# Reading an antibody interface on the organic hydroperoxide resistance transcriptional regulator

A glutamate projects from a helix of the target, accepting hydrogen bonds from an antibody while sitting close to one of the antibody's own negative charges. The target is the organic hydroperoxide resistance transcriptional regulator from Pseudomonadota, and the binder is an antibody Fv.

Target sequence: MKLDNFLCFAIYSANHAFTRVYKPLLDELDLTYPQYLVMVALWEKDDQTVGSLGEKLFLESSTLTPMLKRLEAMGYILRTRDKADERQVRVRLTETGRALREKASRVPIGIADATGMEPAEVARLKREIAALRASLLR

Starting Fv: VH: QVQLVQSGAEVKKPGASVKVSCKGSGYTFTLYAIHWVRQAPGQRLEWIGEIFAMDGYTRYNQKFKGRVTLTVDISASTAYMELSSLRSEDTAVYYCARSVNGAYAFGIWGQGTLVTVSS VL: DVVMTQSPLSLPVTPGEPASISCRSSQSFLDWFGDDNLNWYLQKPGQSPQLLIYGVSNRLSGVPDRFSGSGSGTDFTLKISRVEAEDVGVYYCMQLLSSTLTFGQGTKVEIK

Here is the predicted structure of the unmutated complex.
Amino acid sequence: MKLDNFLCFAIYSANHAFTRVYKPLLDELDLTYPQYLVMVALWEKDDQTVGSLGEKLFLESSTLTPMLKRLEAMGYILRTRDKADERQVRVRLTETGRALREKASRVPIGIADATGMEPAEVARLKREIAALRASLLR
Amino acid sequence: QVQLVQSGAEVKKPGASVKVSCKGSGYTFTLYAIHWVRQAPGQRLEWIGEIFAMDGYTRYNQKFKGRVTLTVDISASTAYMELSSLRSEDTAVYYCARSVNGAYAFGIWGQGTLVTVSS
Amino acid sequence: DVVMTQSPLSLPVTPGEPASISCRSSQSFLDWFGDDNLNWYLQKPGQSPQLLIYGVSNRLSGVPDRFSGSGSGTDFTLKISRVEAEDVGVYYCMQLLSSTLTFGQGTKVEIK
Repeated sequence: MKLDNFLCFAIYSANHAFTRVYKPLLDELDLTYPQYLVMVALWEKDDQTVGSLGEKLFLESSTLTPMLKRLEAMGYILRTRDKADERQVRVRLTETGRALREKASRVPIGIADATGMEPAEVARLKREIAALRASLLR
Repeated sequence: QVQLVQSGAEVKKPGASVKVSCKGSGYTFTLYAIHWVRQAPGQRLEWIGEIFAMDGYTRYNQKFKGRVTLTVDISASTAYMELSSLRSEDTAVYYCARSVNGAYAFGIWGQGTLVTVSS
Repeated sequence: DVVMTQSPLSLPVTPGEPASISCRSSQSFLDWFGDDNLNWYLQKPGQSPQLLIYGVSNRLSGVPDRFSGSGSGTDFTLKISRVEAEDVGVYYCMQLLSSTLTFGQGTKVEIK
């Protein structure tokens, strides 16, 4: 068996490569990559439950909760109990968290430069990876 | 009420420099970038650059690199654009702008500052 | 170079009629993260620009619903379903292209 033949290793190692590219960009924001993804999800749709964020990010609540506590301590989000269902926690952006979006606009510029891929190639690769993920999660 | 108020009109000779101010009020100045945009008579809008007040990060349109300097005075909630080595084609109205909903959605504009370069 | 091209450059209209403005970019920088930075501005005579549409299709609060934006990739459209006298001015599209914010040439809408 050779690692170069493993599809799962190809994905794993590509993720590591992305992490290395993201690191200098996200250090300017003082965010880790998972924290950045949480912010992106909230910029897309504010005021979500922890469960909804977990589903969107493919993460369990136990993994998300420490990230959310850190983001709250940084002043980017507020966590409150859902008034309709006290078992659920809702996550909302603060003004500081909303404003961070403009500073974060430097991230997509840096990633586009690093990949060097044409837009059509990016779109095709995203579709193929998403289809694989859906098959694996059946 | 969020406002951007700019300094008054300027008349300059070729080769001089101009410094335009933009005072922000009604919001937390350090949270947002100030963008600078100009419009020569009868011409399109042209982006000059941006500065983030919190950390001083700047990004410039390459056309102006070497001639433009963006700065901020946080204590005065004021951004500045300085353009050097002025030419007659730099005659324009200069605007400052701020986003409202994230990157590049400029919903807040200053009133504009006319800079005239003539000999 | 990266270019934003609008058409038409001049658009005389009769009040109550529809208007359509096209904006085309020479390349799509934002396909990696989408094209949510394509914005439309109106500059009325003697005024600063004002934001109408952000992120291709989102109307800014207070903008009449007769304005709508659409498009993807490199081709975008602003539509005015029924032009009113207050809608005269120059319309600009703007997008981030290769780390530079680039405006279109403008489309002058006027009452004929």

All structures here are predicted, and each change's effect is inferred from the modelled interface rather than measured.

Binder residues carry H: for the heavy chain or L: for the light chain, and target residues have no prefix. Numbering is sequential along each chain. Every round starts from the parent, the best design so far.

## The hydrophobic patch and the helix beside it

What happens with H:Y57→W + L:W32→R? Predicted affinity decreases sharply. In the parent, H:Y57 in CDR-H2 rests against R106, while L:W32 in CDR-L1 covers F18, I111, T115 and V122. The variant cannot be placed reliably. A charge on that largely nonpolar patch may be costly, as may the larger ring beside R106.

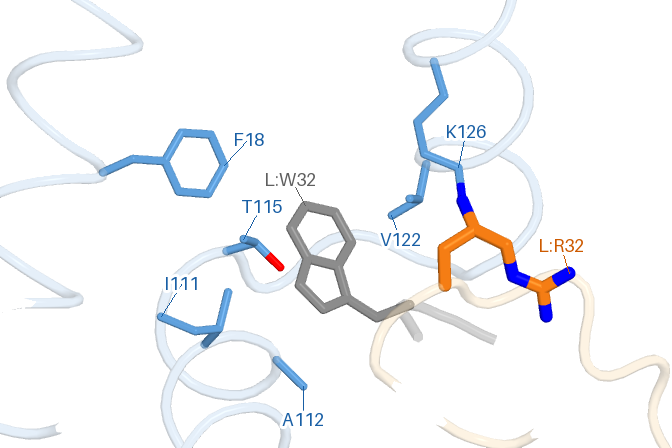
L:W32→R, with the old side chain gray, the new one orange, and target residues including F18, I111, T115 and V122 blue. Dashes in these pictures mark polar contacts in a single prediction; only those that persist from model to model count as bonds in the text.

How does H:Y104→T + L:S28→T + L:F33→M compare? The modelled interaction is about as strong, and the parent stays. Threonine in CDR-H3 gives up the tyrosine's packing and hydrogen bond with S105. Methionine keeps P108 but trades I111 for W43, and position L:28 still only grazes P119. A new salt bridge from L:D35 to R101 may offset the losses.

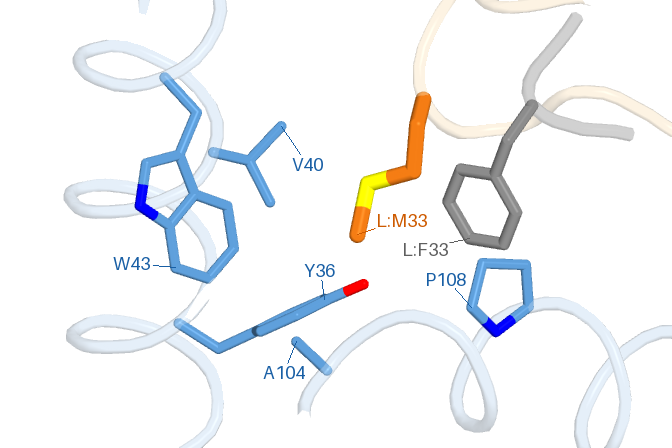
L:F33→M near W43 and P108, with the old binder laid onto the new pose.

What about H:L31→I + L:F33→T? This variant is predicted to bind better and becomes the parent. In CDR-H1, isoleucine meets E95, T96 and A99 just as leucine did. The smaller threonine keeps P108 and lets go of I111, while H:Y104 gains packing against E102. That closer fit may help, but neither change can take the credit alone.

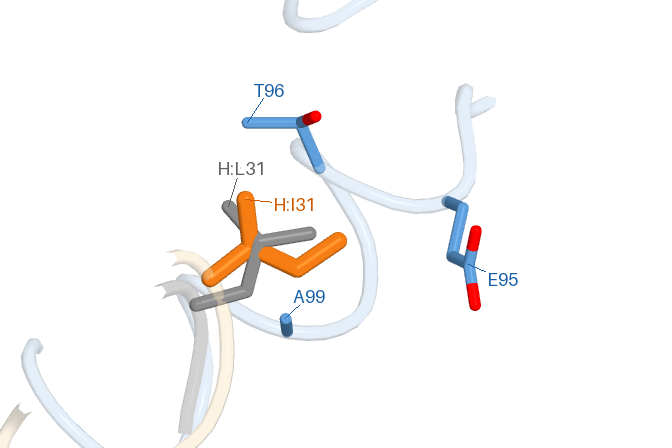
H:L31→I beside E95, T96 and A99.

## The charged stretch from E95 to R106

Does L:D35→N + L:S98→Q shift the balance? Predicted affinity holds roughly steady, so neither change is kept. Neutral asparagine loses the salt bridge to R101 and only brushes it and E44, which suggests that the bridge is dispensable. Position L:98 in CDR-L3 has no lasting target contact with either side chain.

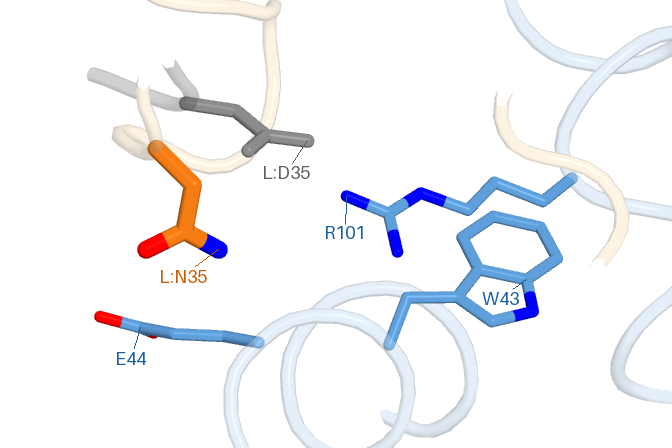
L:D35→N near W43, E44 and R101, with the old binder laid onto the new pose.

What follows from H:I31→Q + H:E50→H? The modelled interaction gets far weaker, and no dependable pose emerges. Glutamine puts a polar group where isoleucine lay against E95, T96 and A99. H:E50 is the acid close to E102, so replacing it might seem to relieve repulsion, yet histidine may fit that spot poorly. This round cannot separate the two effects.

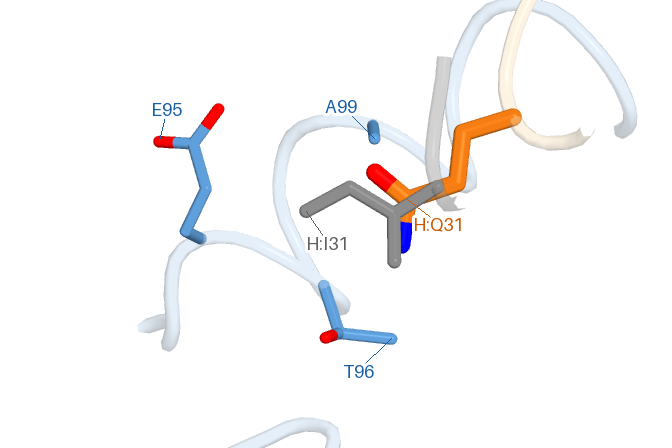
H:I31→Q beside E95, T96 and A99.

How does the Fv fare with H:Y32→V + H:F52→R + H:S99→G? It underperforms badly in silico, leaving its placement uncertain. The parent's H:Y32 hydrogen-bonds to E95 and lies against E95 and A99, H:F52 leans on K103, and H:S99 hydrogen-bonds to E102. The changes remove both rings and both hydroxyls and bring a positive charge toward a lysine, any of which could hurt.

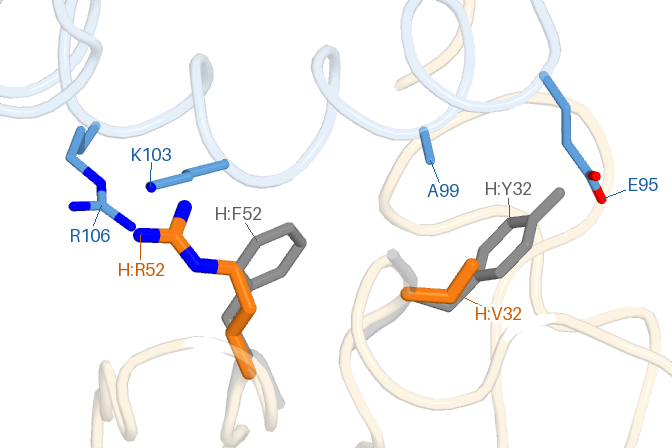
H:F52→R + H:Y32→V near E95, A99, K103 and R106, with the variant laid onto the parent's pose.

And with H:I31→S + H:F52→R + H:A103→S? This set is expected to reduce affinity greatly, and its contacts cannot be read with confidence. Serines replace nonpolar side chains that met E95, T96 and A99 (H:I31) and R101 (H:A103). Arginine at H:52 is shared with the previous round, making repulsion from K103 a plausible but unproven cause.

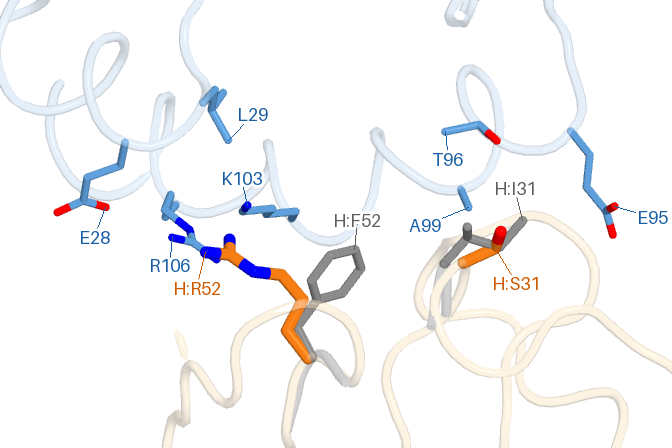
H:F52→R + H:I31→S near E95, T96, A99 and K103, with the variant laid onto the parent's pose.

## CDR-L1 and the surroundings of E102

What does L:W32→G do by itself? The design is predicted to bind about as well, and the parent is retained. Tryptophan spreads over I111, A112, T115 and V122, whereas glycine makes no persistent contact. The contacts do not explain this tolerance. It does suggest that losing the ring was not, alone, the trouble in the first round.

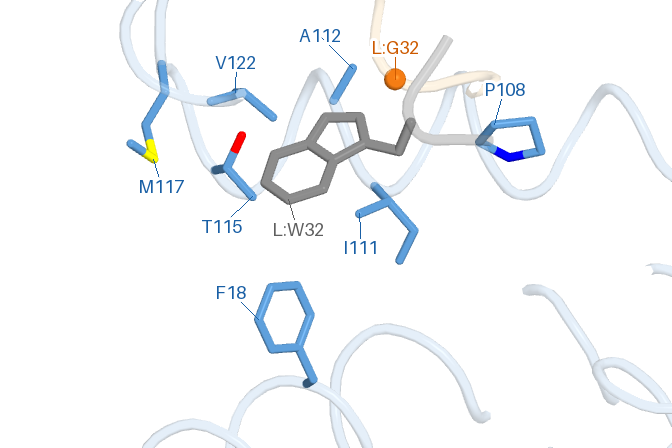
L:W32→G beside I111, A112, T115 and V122.

Where does H:I31→F + H:E50→K + L:D31→W lead? Predicted affinity falls steeply, with no trustworthy pose. Large rings replace the isoleucine beside E95, T96 and A99 and an aspartate with no stable target contact, so crowding is possible. Lysine looks like a natural partner for E102, but both variants that replace H:E50 do poorly. That glutamate may have a structural role, although both also alter H:I31.

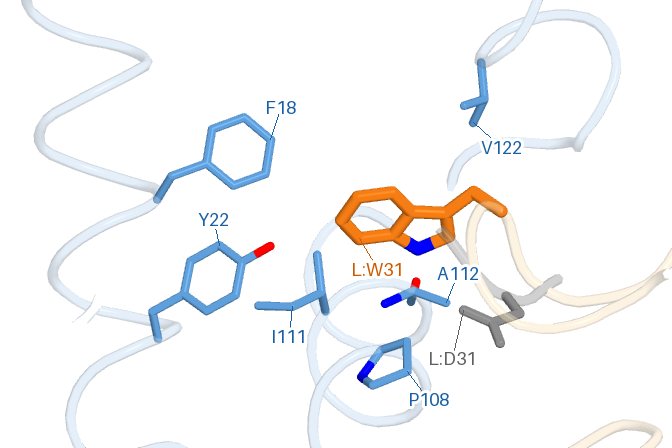
L:D31→W near F18, Y22, I111 and V122, with the variant laid onto the parent's pose.

What is the effect of H:D55→T + H:Y104→H? The variant is predicted to bind far worse and finds no convincing placement. Threonine cannot reproduce the salt bridge from H:D55 to K103. The shorter histidine may miss the tyrosine's packing against E102 and S105 and its hydrogen bond to S105. Since threonine at H:104 was tolerated in another combination, the lost acid or histidine itself may be responsible.

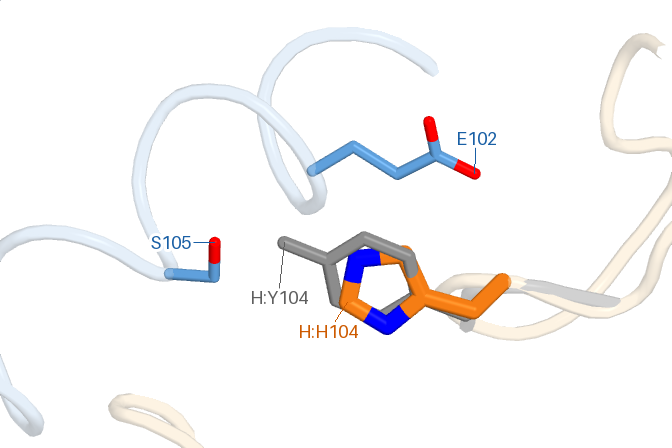
H:Y104→H beside E102 and S105, with the variant laid onto the parent's pose.

How about L:D31→A alone? Predicted affinity increases, and this becomes the parent. Where aspartate had no steady partner, alanine nestles against P119 and V122 and makes a backbone hydrogen bond to K126. A small, uncharged side chain probably lets the loop approach this nonpolar surface. Across the interface, H:Y57 leaves R106 for K103 and E28, hydrogen-bonding to the latter, while H:I31 loses T96 and A99.

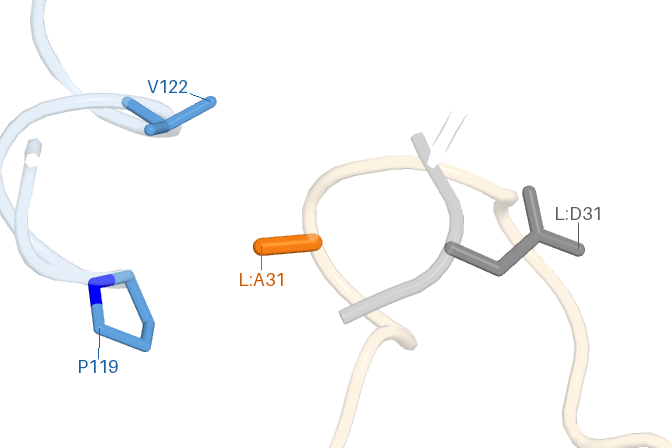
L:D31→A beside P119 and V122, with the old binder laid onto the new pose.

## Along the site from T96 to P119

What comes of H:I31→S + L:L96→F? The modelled interaction gets weaker, so the parent stands. Serine keeps E95 and adds packing and a hydrogen bond with T96. In CDR-L3, phenylalanine meets S105, R106 and I109 as leucine did. Hydrogen bonds also appear from H:T28 to E95 and from H:R59 to the E102 backbone. These contacts do not account for the decline.

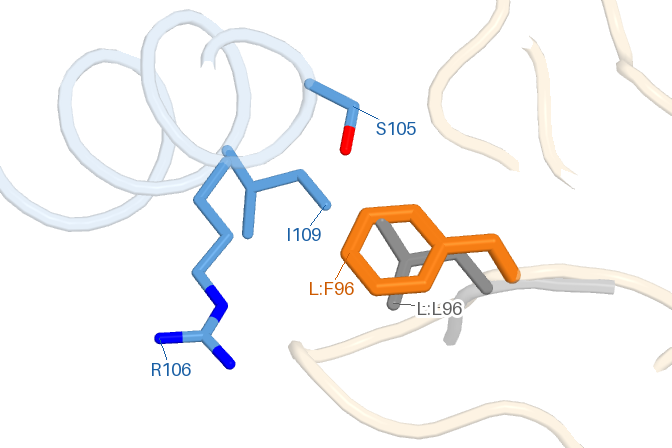
L:L96→F beside S105, R106 and I109.

How does H:I31→L + H:M54→D + H:A103→P perform? It outperforms the parent in silico and replaces it. Leucine, the starting residue, reaches T96 as well as E95. Aspartate forms a salt bridge with K103 where methionine only skimmed T96, and proline sits against R101 and E102, which alanine hardly reached.

The pose shifts too. H:D55 gains a salt bridge to R106, H:Y57 returns from E28 to R106, H:R59 meets I109, and H:Y32 loses its packing with E95. Better charge matching and a stiffer CDR-H3 are reasonable explanations, though neither is tested separately.

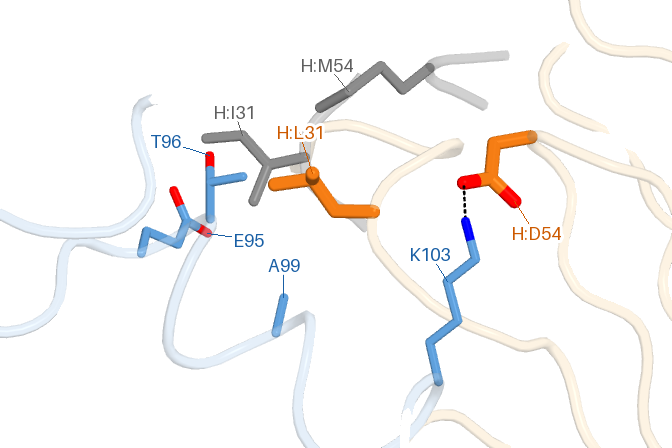
H:I31→L + H:M54→D near E95, T96, A99 and K103.

What does an added hydroxyl do in L:F29→Y? Predicted affinity is essentially unchanged, and the change is not carried forward. Phenylalanine lies against P119, whereas tyrosine only grazes P108 and I109. Its neighbours may compensate: L:A31 trades V122 for P119 and regains its backbone hydrogen bond to K126, and L:T33 settles against P108.

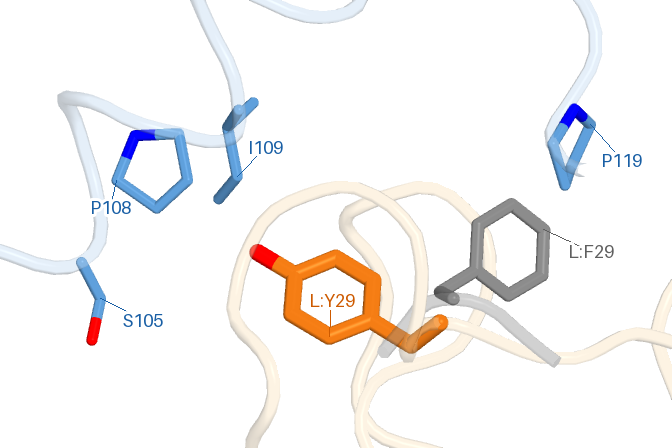
L:F29→Y with S105, P108, I109 and P119.

## The whole interface

The best design carries H:M54→D + H:A103→P + L:D31→A + L:F33→T relative to the start. It is predicted to bind far better than the starting Fv, with moderate confidence in the modelled interface.

Final Fv: VH: QVQLVQSGAEVKKPGASVKVSCKGSGYTFTLYAIHWVRQAPGQRLEWIGEIFADDGYTRYNQKFKGRVTLTVDISASTAYMELSSLRSEDTAVYYCARSVNGPYAFGIWGQGTLVTVSS VL: DVVMTQSPLSLPVTPGEPASISCRSSQSFLAWTGDDNLNWYLQKPGQSPQLLIYGVSNRLSGVPDRFSGSGSGTDFTLKISRVEAEDVGVYYCMQLLSSTLTFGQGTKVEIK

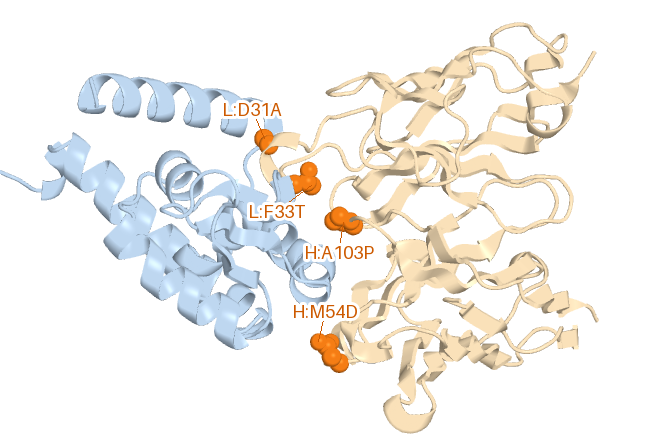
The final complex, with the target pale blue, the binder pale orange, and side chains that differ from the start as orange spheres.

The predictions favor a binder that surrounds E102 with hydrogen bonds from H:H35, H:S99 and the H:Y104 backbone, and with rings at H:F52, H:P103 and H:Y104. They favor acids at H:54 and H:55, facing the basic K103 and R106. Near E95, the preferred designs have leucine or isoleucine at H:31 and tyrosine at H:32, and near I109 they keep leucine at L:96.

The clearest single lesson is a small, uncharged residue at L:31, beside V122. Elsewhere CDR-L1 looks forgiving: L:33 can be as small as threonine, and even the extensive packing of L:W32 can go with little predicted cost.

The predictions argue against positive charge at H:52 or L:32, replacing H:E50 or H:D55, polar or aromatic residues at H:31, and bulk at L:31. Each of these cautions comes from changes made in combination, so each remains an inference.